# Editing a minibinder against a MarR-family regulator

The target was a MarR-family DNA-binding transcriptional regulator from Nitratireductor.

Target sequence: MDQRDVKSLERQTALALERLAIKLGQYRPAEARTHRLSNQQIIIMAAIFDRPGCNVKAITEETGMFQSTISRSLEGLIASGHVRRGRSNLDSRMTELHLSETGSDILAAVRNEWRSRVSALLSGLQPADRRAAAAGIELLSKELDLQ

Starting minibinder: MSEADRALLRYLEENYFFINSMDPEDQERFFRAFLRALSSSDPELAKAAARILSEILFDFFGYDDDEIEQLMQNPEEAIEALMEEREER

The predicted pose of the binder on its target:
């Protein structure tokens, strides 16, 4: 590809990613609305699910959220019974966070709804295009993880 | 609603989902645009901006409905509080 073709592809790709990000950012899972859960609460629940027994510092580092936002969101999650707070056996001042059974079920339902939306999106593509789209997303995702 | 007002509303609607990933300069620009929309003489723009601010407070800053109702009595102060929280990161 010559230099003009590379620049054109980069501009087209950047625009496509912008449009996708806007449409995906507008997505509100029905399961989250049913349980009156914010986007930040879903992200926090996912972080806890992936690292049971983690503390607030770990959530801050993983998500980049402001500590005040995490604190308010966690208080709501604990009050609603989706997150349990415990104490470390080694240091009773340390908070350990776990999803409750209901919190785990809600997160699973949210993740299943997302997978169904992705499946529906892909079903509108011819098989070769479906594979190309998935491969392209995987390549970009791996590249973002290295940065 | 004027063409400029529609563009401002579109900017707010399309970008608030990314508020936590904006750099500080972009966040400040976004919040200033928000203040302009909230203070607009066009009641449709001001009302739409207020709805979006309520969603931001709930979805991205963890406030509950009672806290949001209280904050929305003075939206300018709510925006200032959000900007101050970024400095404590």
């Amino acid at each position: 590809m010559d230099q003009r073709d590379v620049k054109s592809l980069e501009r087209q790709t950047a625009l496509a990613l912008e449009r996708l990000a806007i449409k995906l950012g507008q997505y509100r899972p029905a399961e989250a609305r049913t349980h009156r859960l914010s986007n930040q609460q879903i992200i926090i629940m996912a972080a806890i699910f992936d690292r049971p027994g983690c503390n607030v510092k770990a959530i801050t580092e993983e998500t980049g959220m402001f500590q005040s936002t995490i604190s308010r969101s966690l208080e709501g999650l604990i009050a609603s019974g989706h997150v349990r707070r415990g104490r470390s056996n080694l240091d009773s001042r340390m908070t350990e966070l776990h999803l409750s059974e209901t919190g785990s079920d809600i997160l699973a339902a949210v993740r299943n709804e997302w997978r169904s939306r992705v499946s529906a999106l892909l079903s509108g593509l011819q098989p070769a295009d479906r594979r190309a789209a998935a491969a392209g997303i995987e390549l970009l995702s791996k590249e973002l993880d290295l940065q | 609603m004027s063409e400029a007002d529609r563009a401002l509303l579109r900017y707010l609607e399309e970008n608030y989902f990314f508020i936590n990933s904006m750099d500080p300069e972009d966040q400040e620009r976004f919040f200033r645009a928000f203040l302009r929309a909230l203070s607009s003489s066009d009641p449709e723009l001001a009302k739409a901006a207020a709805r979006i601010l309520s969603e931001i407070l709930f979805d991205f800053f963890g406030y509950d409905d009672d806290e949001i109702e209280q904050l929305m009595q003075n939206p300018e102060e709510a925006i200032e509080a959000l900007m101050e929280e970024r400095e404590e990161r």

Every structure and binding outcome described here was computed, and none was measured.

## 1. Y16K and D59N

The predicted interaction with the target benefited from Y16K and D59N. In the binder's first helix, Tyr16 had only grazed target Arg28, and lysine made no lasting contact. In its third helix, Asn59 lost the aspartate's salt bridge to Arg28 but still packed on target Asn39 and hydrogen-bonded to the backbone there and at Gln40. The salt bridge was evidently dispensable, although the contacts did not explain the gain. This candidate became the baseline.

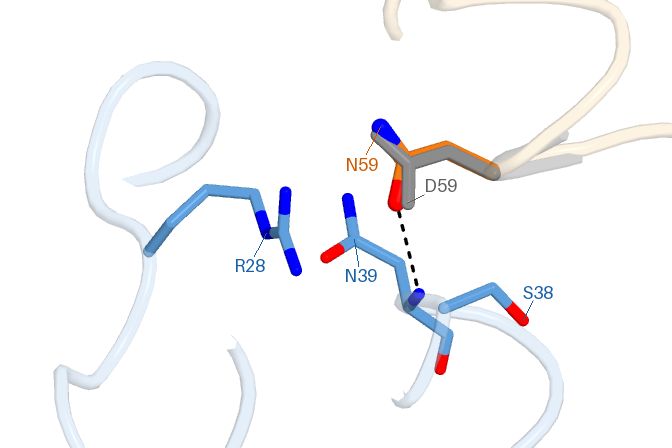
D59N beside target Arg28, Ser38 and Asn39, with the old side chain gray, the new one orange and target residues blue. These views use one predicted model apiece and draw its polar contacts as dashes; a bond that most other predictions lack is treated as absent in the text.

## 2. N15R

Predicted binding by the N15R candidate surpassed that of the baseline. Asn15, in the binder's first helix, had made no steady contact, whereas arginine formed a salt bridge with target Glu18. Its length and positive charge probably let it reach an acidic partner that the short amide could not use. The edit was carried forward.

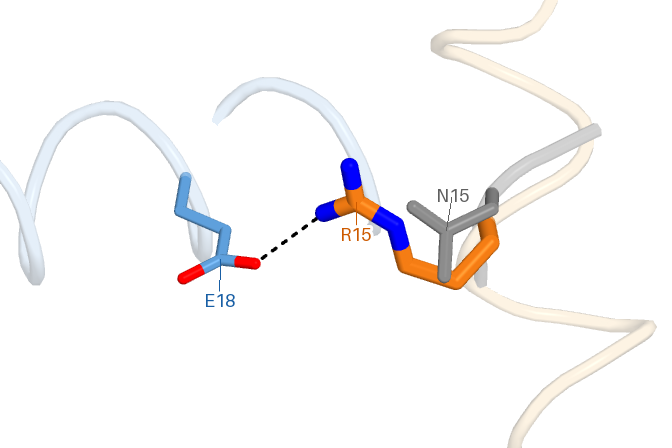
N15R with target Glu18.

## 3. F18K and G62N

Following F18K and G62N, the binder was predicted to bind far less tightly, and it could not be placed on the target with confidence. Binder Phe18 had rested against Glu18, Ala21 and Ile22 of a target helix, while Gly62, in a binder loop, had lain lightly against target Thr69, Arg72 and Ser73. Lysine plausibly suited the largely nonpolar Ala21 and Ile22 patch poorly, but the asparagine may also have contributed. Neither edit was kept.

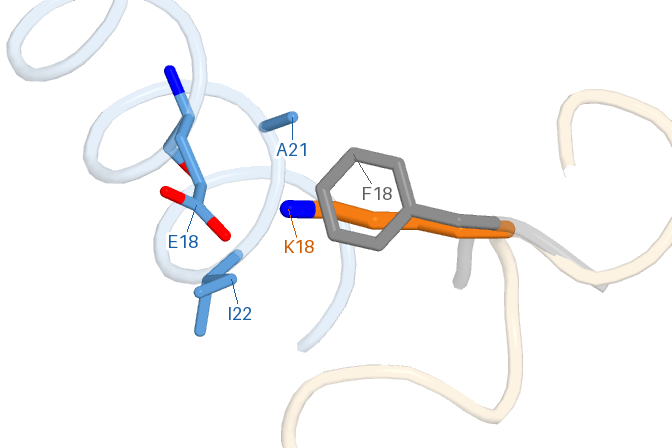
F18K, laid onto the earlier design's pose, with target Glu18, Ala21 and Ile22.

## 4. E14R and Y63N

Given E14R and Y63N, the binder was expected to bind far worse, and no reliable complex emerged. Glu14 in the binder's first helix had packed against target Ile22, and its loop residue Tyr63 against target Arg72. One edit reversed a charge, and the other removed a ring, a useful surface for an arginine to lie on. Either could have caused the loss, and the baseline stood.

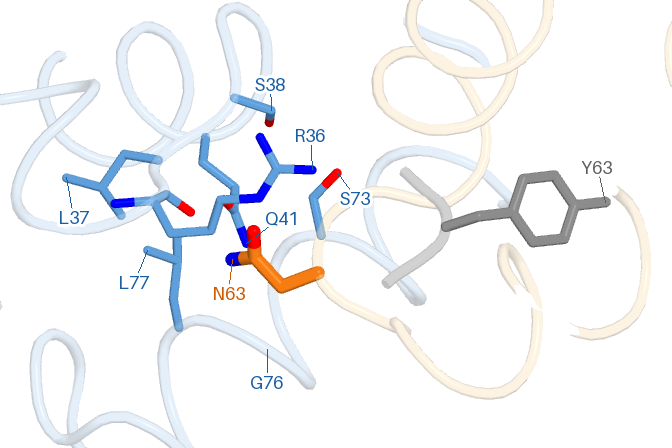
Y63N, laid onto the earlier design's pose, near target Arg36, Leu37, Ser38, Gln41 and Ser73.

## 5. E13N, N20Q and R86Y

The modelled interaction benefited from E13N, N20Q and R86Y together. Binder position 13 stayed clear of the target. In a binder loop, Asn20 had only brushed target Gln40 and Phe66, but the longer Gln20 packed against Phe66 and hydrogen-bonded to its backbone and to target Thr69.

In the binder's fifth helix, Tyr86 took over the arginine's contact with Phe66, which binder Phe61 and Glu85 now also packed against. Fuller enclosure of this target ring was a plausible source of the gain, though no edit could be credited alone. All three entered the baseline.

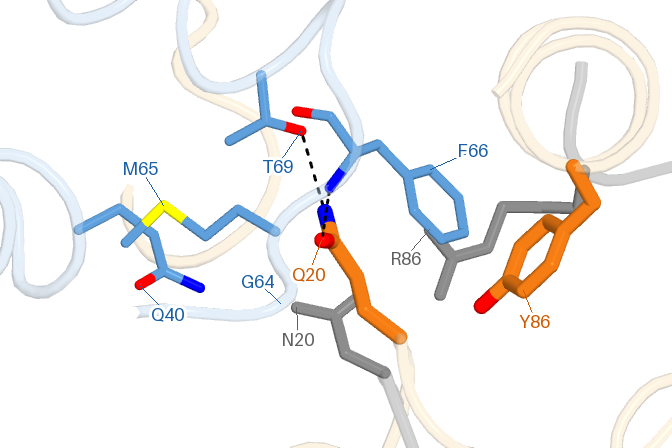
N20Q and R86Y with target Gln40, Met65, Phe66 and Thr69.

## 6. E14D, F60E and Y63F

Computed binding by the candidate carrying E14D, F60E and Y63F trailed far behind the baseline. Binder Asp14 and Phe63 retained the contacts with target Ile22 and Arg72, respectively. Phe60, in the binder's third helix, had lightly touched target Asn39, Gln40 and Thr69, and the glutamate replacing it hydrogen-bonded to Gln40.

Elsewhere, binder Phe17 left target Gln26, binder Phe18 left target Glu18, and binder Glu85 lost its salt bridge to Arg72. These scattered losses suggested a shifted fit that the new hydrogen bonding could not repay. The edits were discarded.

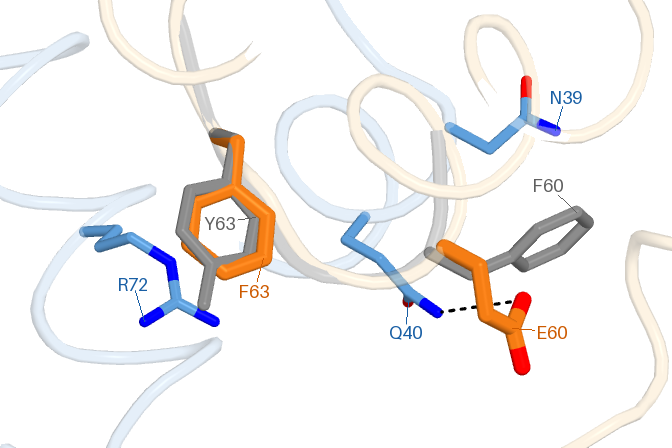
F60E and Y63F with target Asn39, Gln40 and Arg72.

## 7. F58Y

Following F58Y, the binder was predicted to hold the target far less tightly. Phe58, in the binder's third helix, had lain along the target loop of Arg36, Leu37 and Ser38. Tyrosine hydrogen-bonded to the Arg36 backbone, but of the original packing it preserved only that against Ser38. Accommodating the hydroxyl probably displaced the ring from a close fit worth more than the new bond. Phe58 was retained.

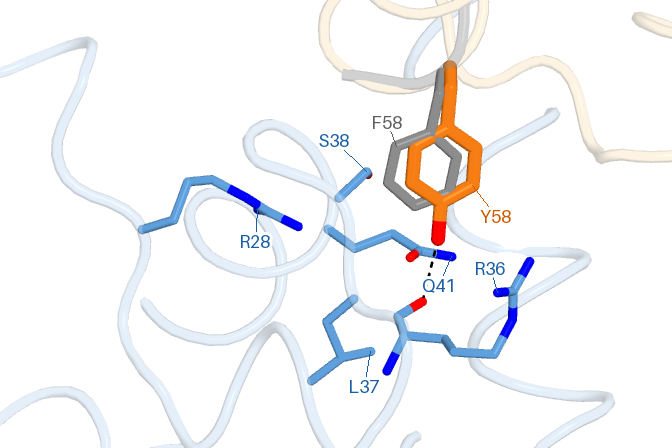
F58Y with target Arg28, Arg36, Leu37, Ser38 and Gln41.

## 8. F17A, L35K and F60E

With F17A, L35K and F60E, the binder was expected to bind much worse. Binder Phe17 had covered Ile22, Gly25 and Gln26 on the target helix, none of which alanine reached. Position 35, in the binder's second helix, made no steady target contact before or after.

Binder Glu60 again hydrogen-bonded to target Gln40, while binder Gln20 lost its hydrogen bonds to target Phe66 and Thr69, and binder Glu85 its packing on Phe66. Removing the Phe17 ring was a likely cost, though the other edits could have shared the blame. The baseline was unchanged.

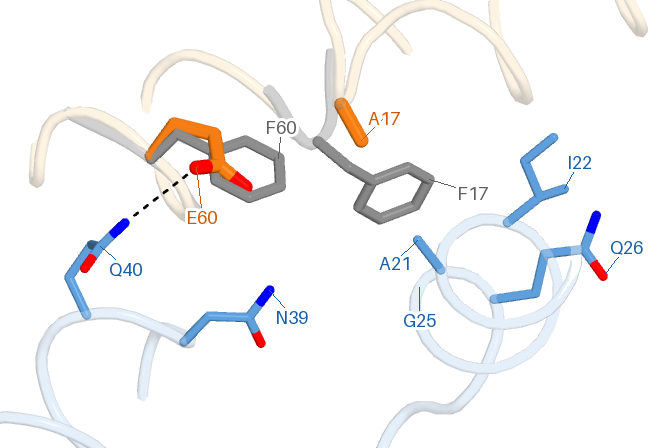
F60E and F17A with target Ile22, Gly25, Gln26, Asn39 and Gln40.

## 9. E14D and E55D

The predicted interaction improved with E14D and E55D. Each shortened an acidic side chain while preserving its charge. Binder Asp14 packed against target Ile22 as glutamate had, and position 55, in the binder's third helix, remained without a steady target contact. The contacts offered no explanation for the gain. Both edits were carried forward.

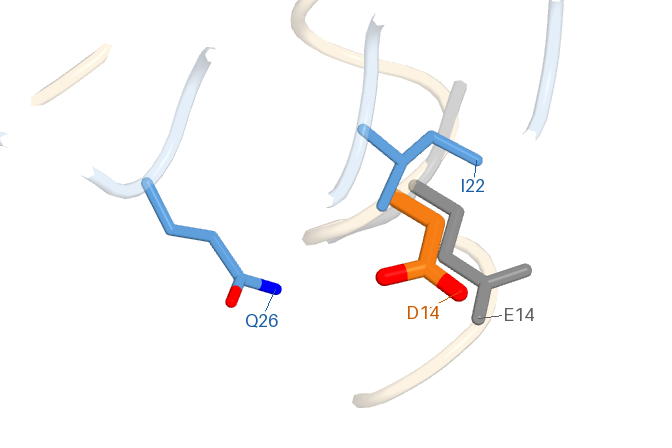
E14D with target Ile22 and Gln26.

## 10. G62S and Y63F

Predicted binding by the candidate with G62S and Y63F fell far short of the baseline, and its placement on the target was uncertain. The edits altered adjacent binder loop residues, adding a side chain near target Thr69, Arg72 and Ser73 and removing the hydroxyl from the ring against Arg72. Without a dependable structure, the loss could not be traced to either. The pair was dropped.

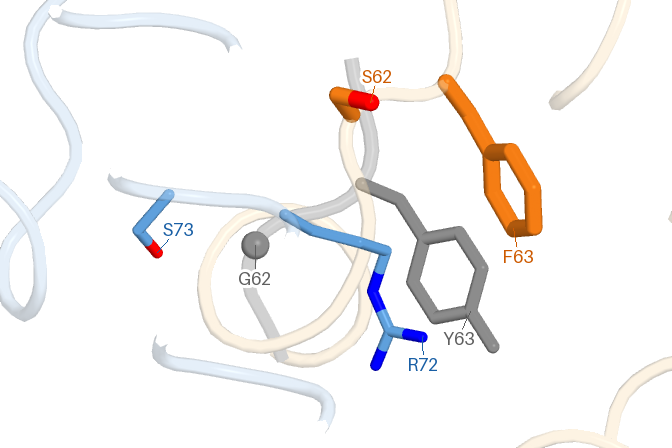
G62S and Y63F, laid onto the earlier design's pose, with target Arg72 and Ser73.

## 11. F60E and Y63F

Following F60E and Y63F, the binder was predicted to bind less tightly. Binder Phe63 still lay against target Arg72. Binder Glu60 replaced a glancing contact with hydrogen bonds to target Asn39 and Gln40, and binder Asn59 gained a backbone-to-backbone bond with Asn39.

In the first helix, however, binder Phe17 lost its packing on target Ile22, and binder Phe18 its packing on target Glu18. Polar gains at one patch had apparently come at the expense of fit at another. The baseline was kept.

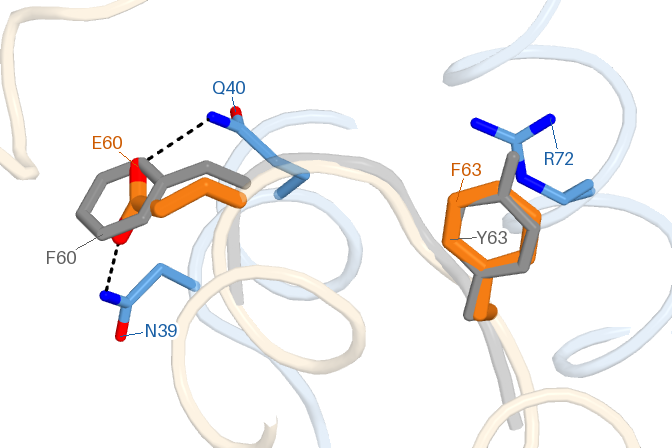
F60E and Y63F with target Asn39, Gln40 and Arg72.

## 12. G62S

Given G62S alone, the binder was expected to bind about as well as the baseline. Where glycine had scarcely met the target, serine hydrogen-bonded to target Ser38 and Ser73 and packed against Arg72 and Ser73. Binder Asn13 and Asn59 also gained hydrogen bonds, the former to target Gln26 and the latter to Arg28 and Asn39.

Binder Gln20, however, lost its hold on target Phe66 and Thr69. The gains and losses seemed to cancel, and the edit was not adopted at this step.

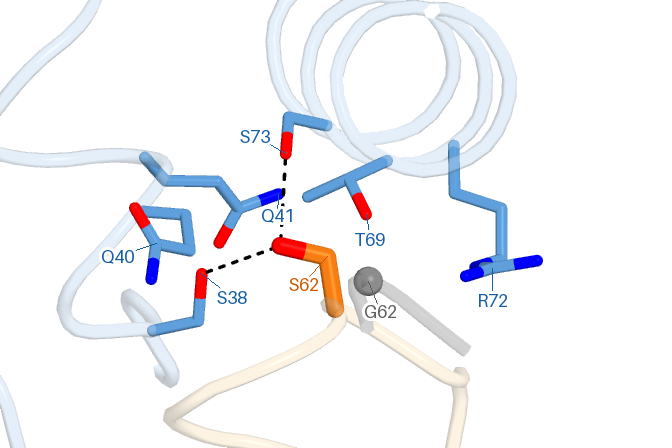
G62S with target Ser38, Thr69, Arg72 and Ser73.

## 13. Y63F

The modelled interaction was essentially unaffected by Y63F. Binder Phe63 packed against target Arg72 as tyrosine had, suggesting that the ring mattered more than the hydroxyl. This pointed to F60E, alone or in combination, as the liability in candidate 11. It also showed that the edits in candidate 10 were tolerated separately but not together. Tyr63 stayed in the baseline.

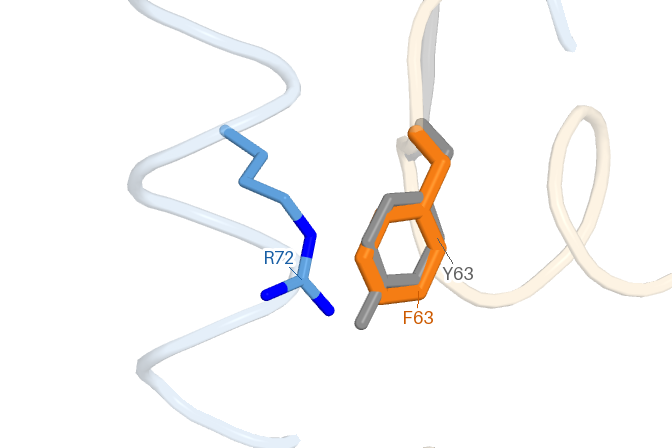
Y63F with target Arg72.

## 14. Q27F and G62S

Predicted binding by the candidate with Q27F and G62S exceeded that of the baseline. Position 27, in the binder's second helix, had no steady target contact as either residue. Binder Ser62 again engaged target Ser38, Arg72 and Ser73, and this time binder Gln20 kept its contacts. The backbones of binder Asn59 and Phe60 gained hydrogen bonds to target Asn39 and Gln40, respectively, while binder Glu85 slipped off target Phe66.

Since G62S alone had been neutral, Phe27 presumably helped indirectly, perhaps through packing within the binder. This candidate became the baseline.

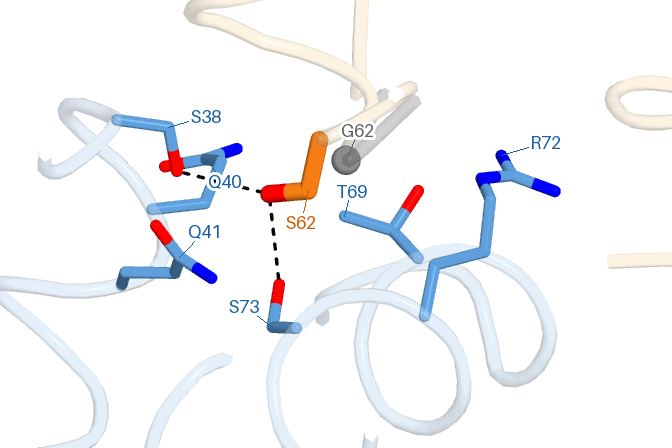
G62S with target Ser38, Gln40, Thr69, Arg72 and Ser73.

## 15. F17L, F18P and Y86L

Following F17L, F18P and Y86L, the binder was predicted to bind far less tightly, with no trustworthy arrangement on the target. Binder Phe17 and Phe18 had covered the target helix from Glu18 to Gln26, and binder Tyr86 had met target Phe66. The edits stripped aromatic rings from both patches, and proline may also have distorted the binder's first helix. Their effects could not be separated, and none was kept.

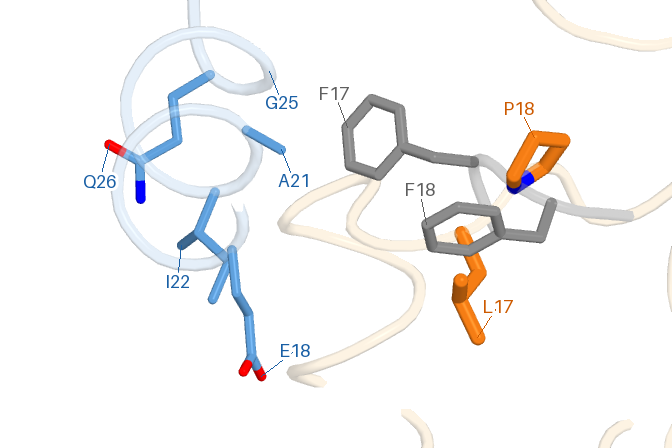
F17L and F18P with target Glu18, Ala21, Ile22, Gly25 and Gln26.

## 16. F17A and A33S

With F17A and A33S, the binder was expected to bind far worse, and its position on the target was unresolved. Ala33, in the binder's second helix, had made no steady target contact, whereas binder Phe17 had spanned target Ile22, Gly25 and Gln26. Glycine leaves room on a helix surface that a large ring can fill, so F17A was the likelier cause, although an effect of Ser33 on folding could not be excluded. The baseline stood.

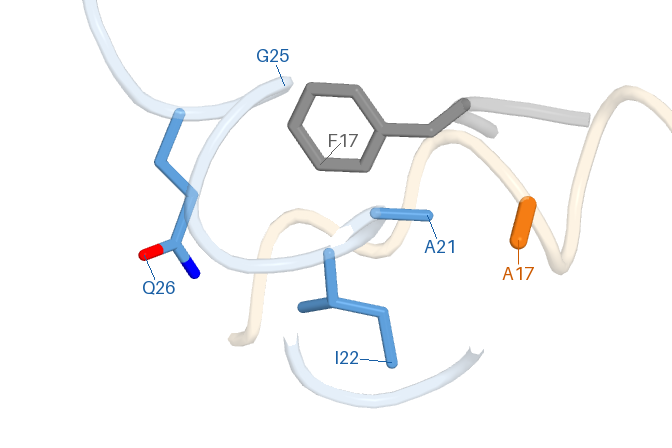
F17A with target Ala21, Ile22, Gly25 and Gln26.

## 17. F61D and R89F

The predicted interaction suffered greatly from F61D and R89F, and no convincing complex was obtained. Phe61, in the binder's third helix, had packed against target Phe66 while its backbone hydrogen-bonded to target Arg72. The binder's terminal Arg89 had also rested on Phe66. A short, charged aspartate was probably a poor partner for that ring, but its effect was not isolated. Both edits were rejected.

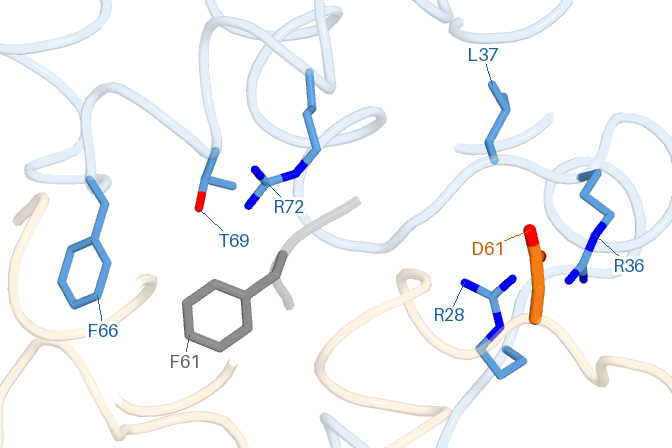
F61D, laid onto the earlier design's pose, with target Phe66, Thr69 and Arg72.

## What the predictions favored

The best design was candidate 14, which carried E13N, E14D, N15R, Y16K, N20Q, Q27F, E55D, D59N, G62S and R86Y. It was predicted to bind far better than the starting design, with a confidently modelled interface.

Final sequence: MSEADRALLRYLNDRKFFIQSMDPEDFERFFRAFLRALSSSDPELAKAAARILSDILFNFFSYDDDEIEQLMQNPEEAIEALMEEYEER

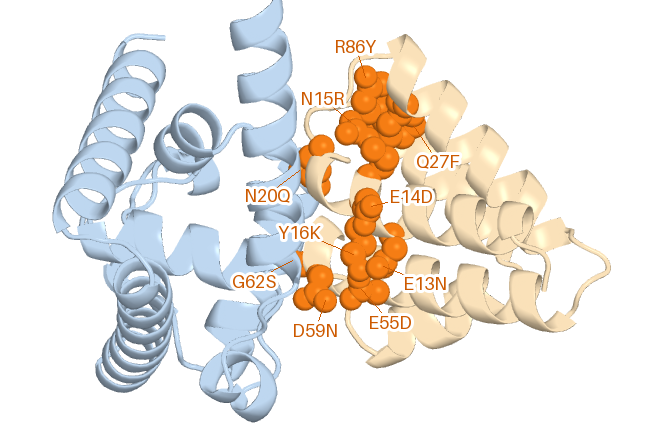
The final complex, with the target pale blue, the binder pale orange and side chains that differ from the start as orange spheres.

Along the target helix from Glu18 to Gln26, the predictions favored phenylalanines at binder positions 17 and 18, a short acid at 14 beside target Ile22, and an arginine at 15 to pair with target Glu18. Around target Phe66, they favored enclosure by binder Phe61, Tyr86 and Arg89, with Gln20 supplying hydrogen bonds.

The target stretch from Arg36 to Gln40 was best served by binder Phe58 for packing, Asn59 and Phe60 for backbone hydrogen bonds, and Asp65 for a salt bridge to Arg36. Near target Arg72 and Ser73, the preferred arrangement was an aromatic ring at binder position 63, the acidic Glu85, and a small residue at 62, where serine accompanied a gain only alongside Phe27.

The predictions disfavored tyrosine at binder position 58 and the pairing of Ser62 with Phe63. Every candidate with glutamate at 60, or without a ring at 17, 18, 61 or 63, also fared worse, although those edits always came with others. Overall, new polar contacts were favored when they left the existing aromatic packing intact.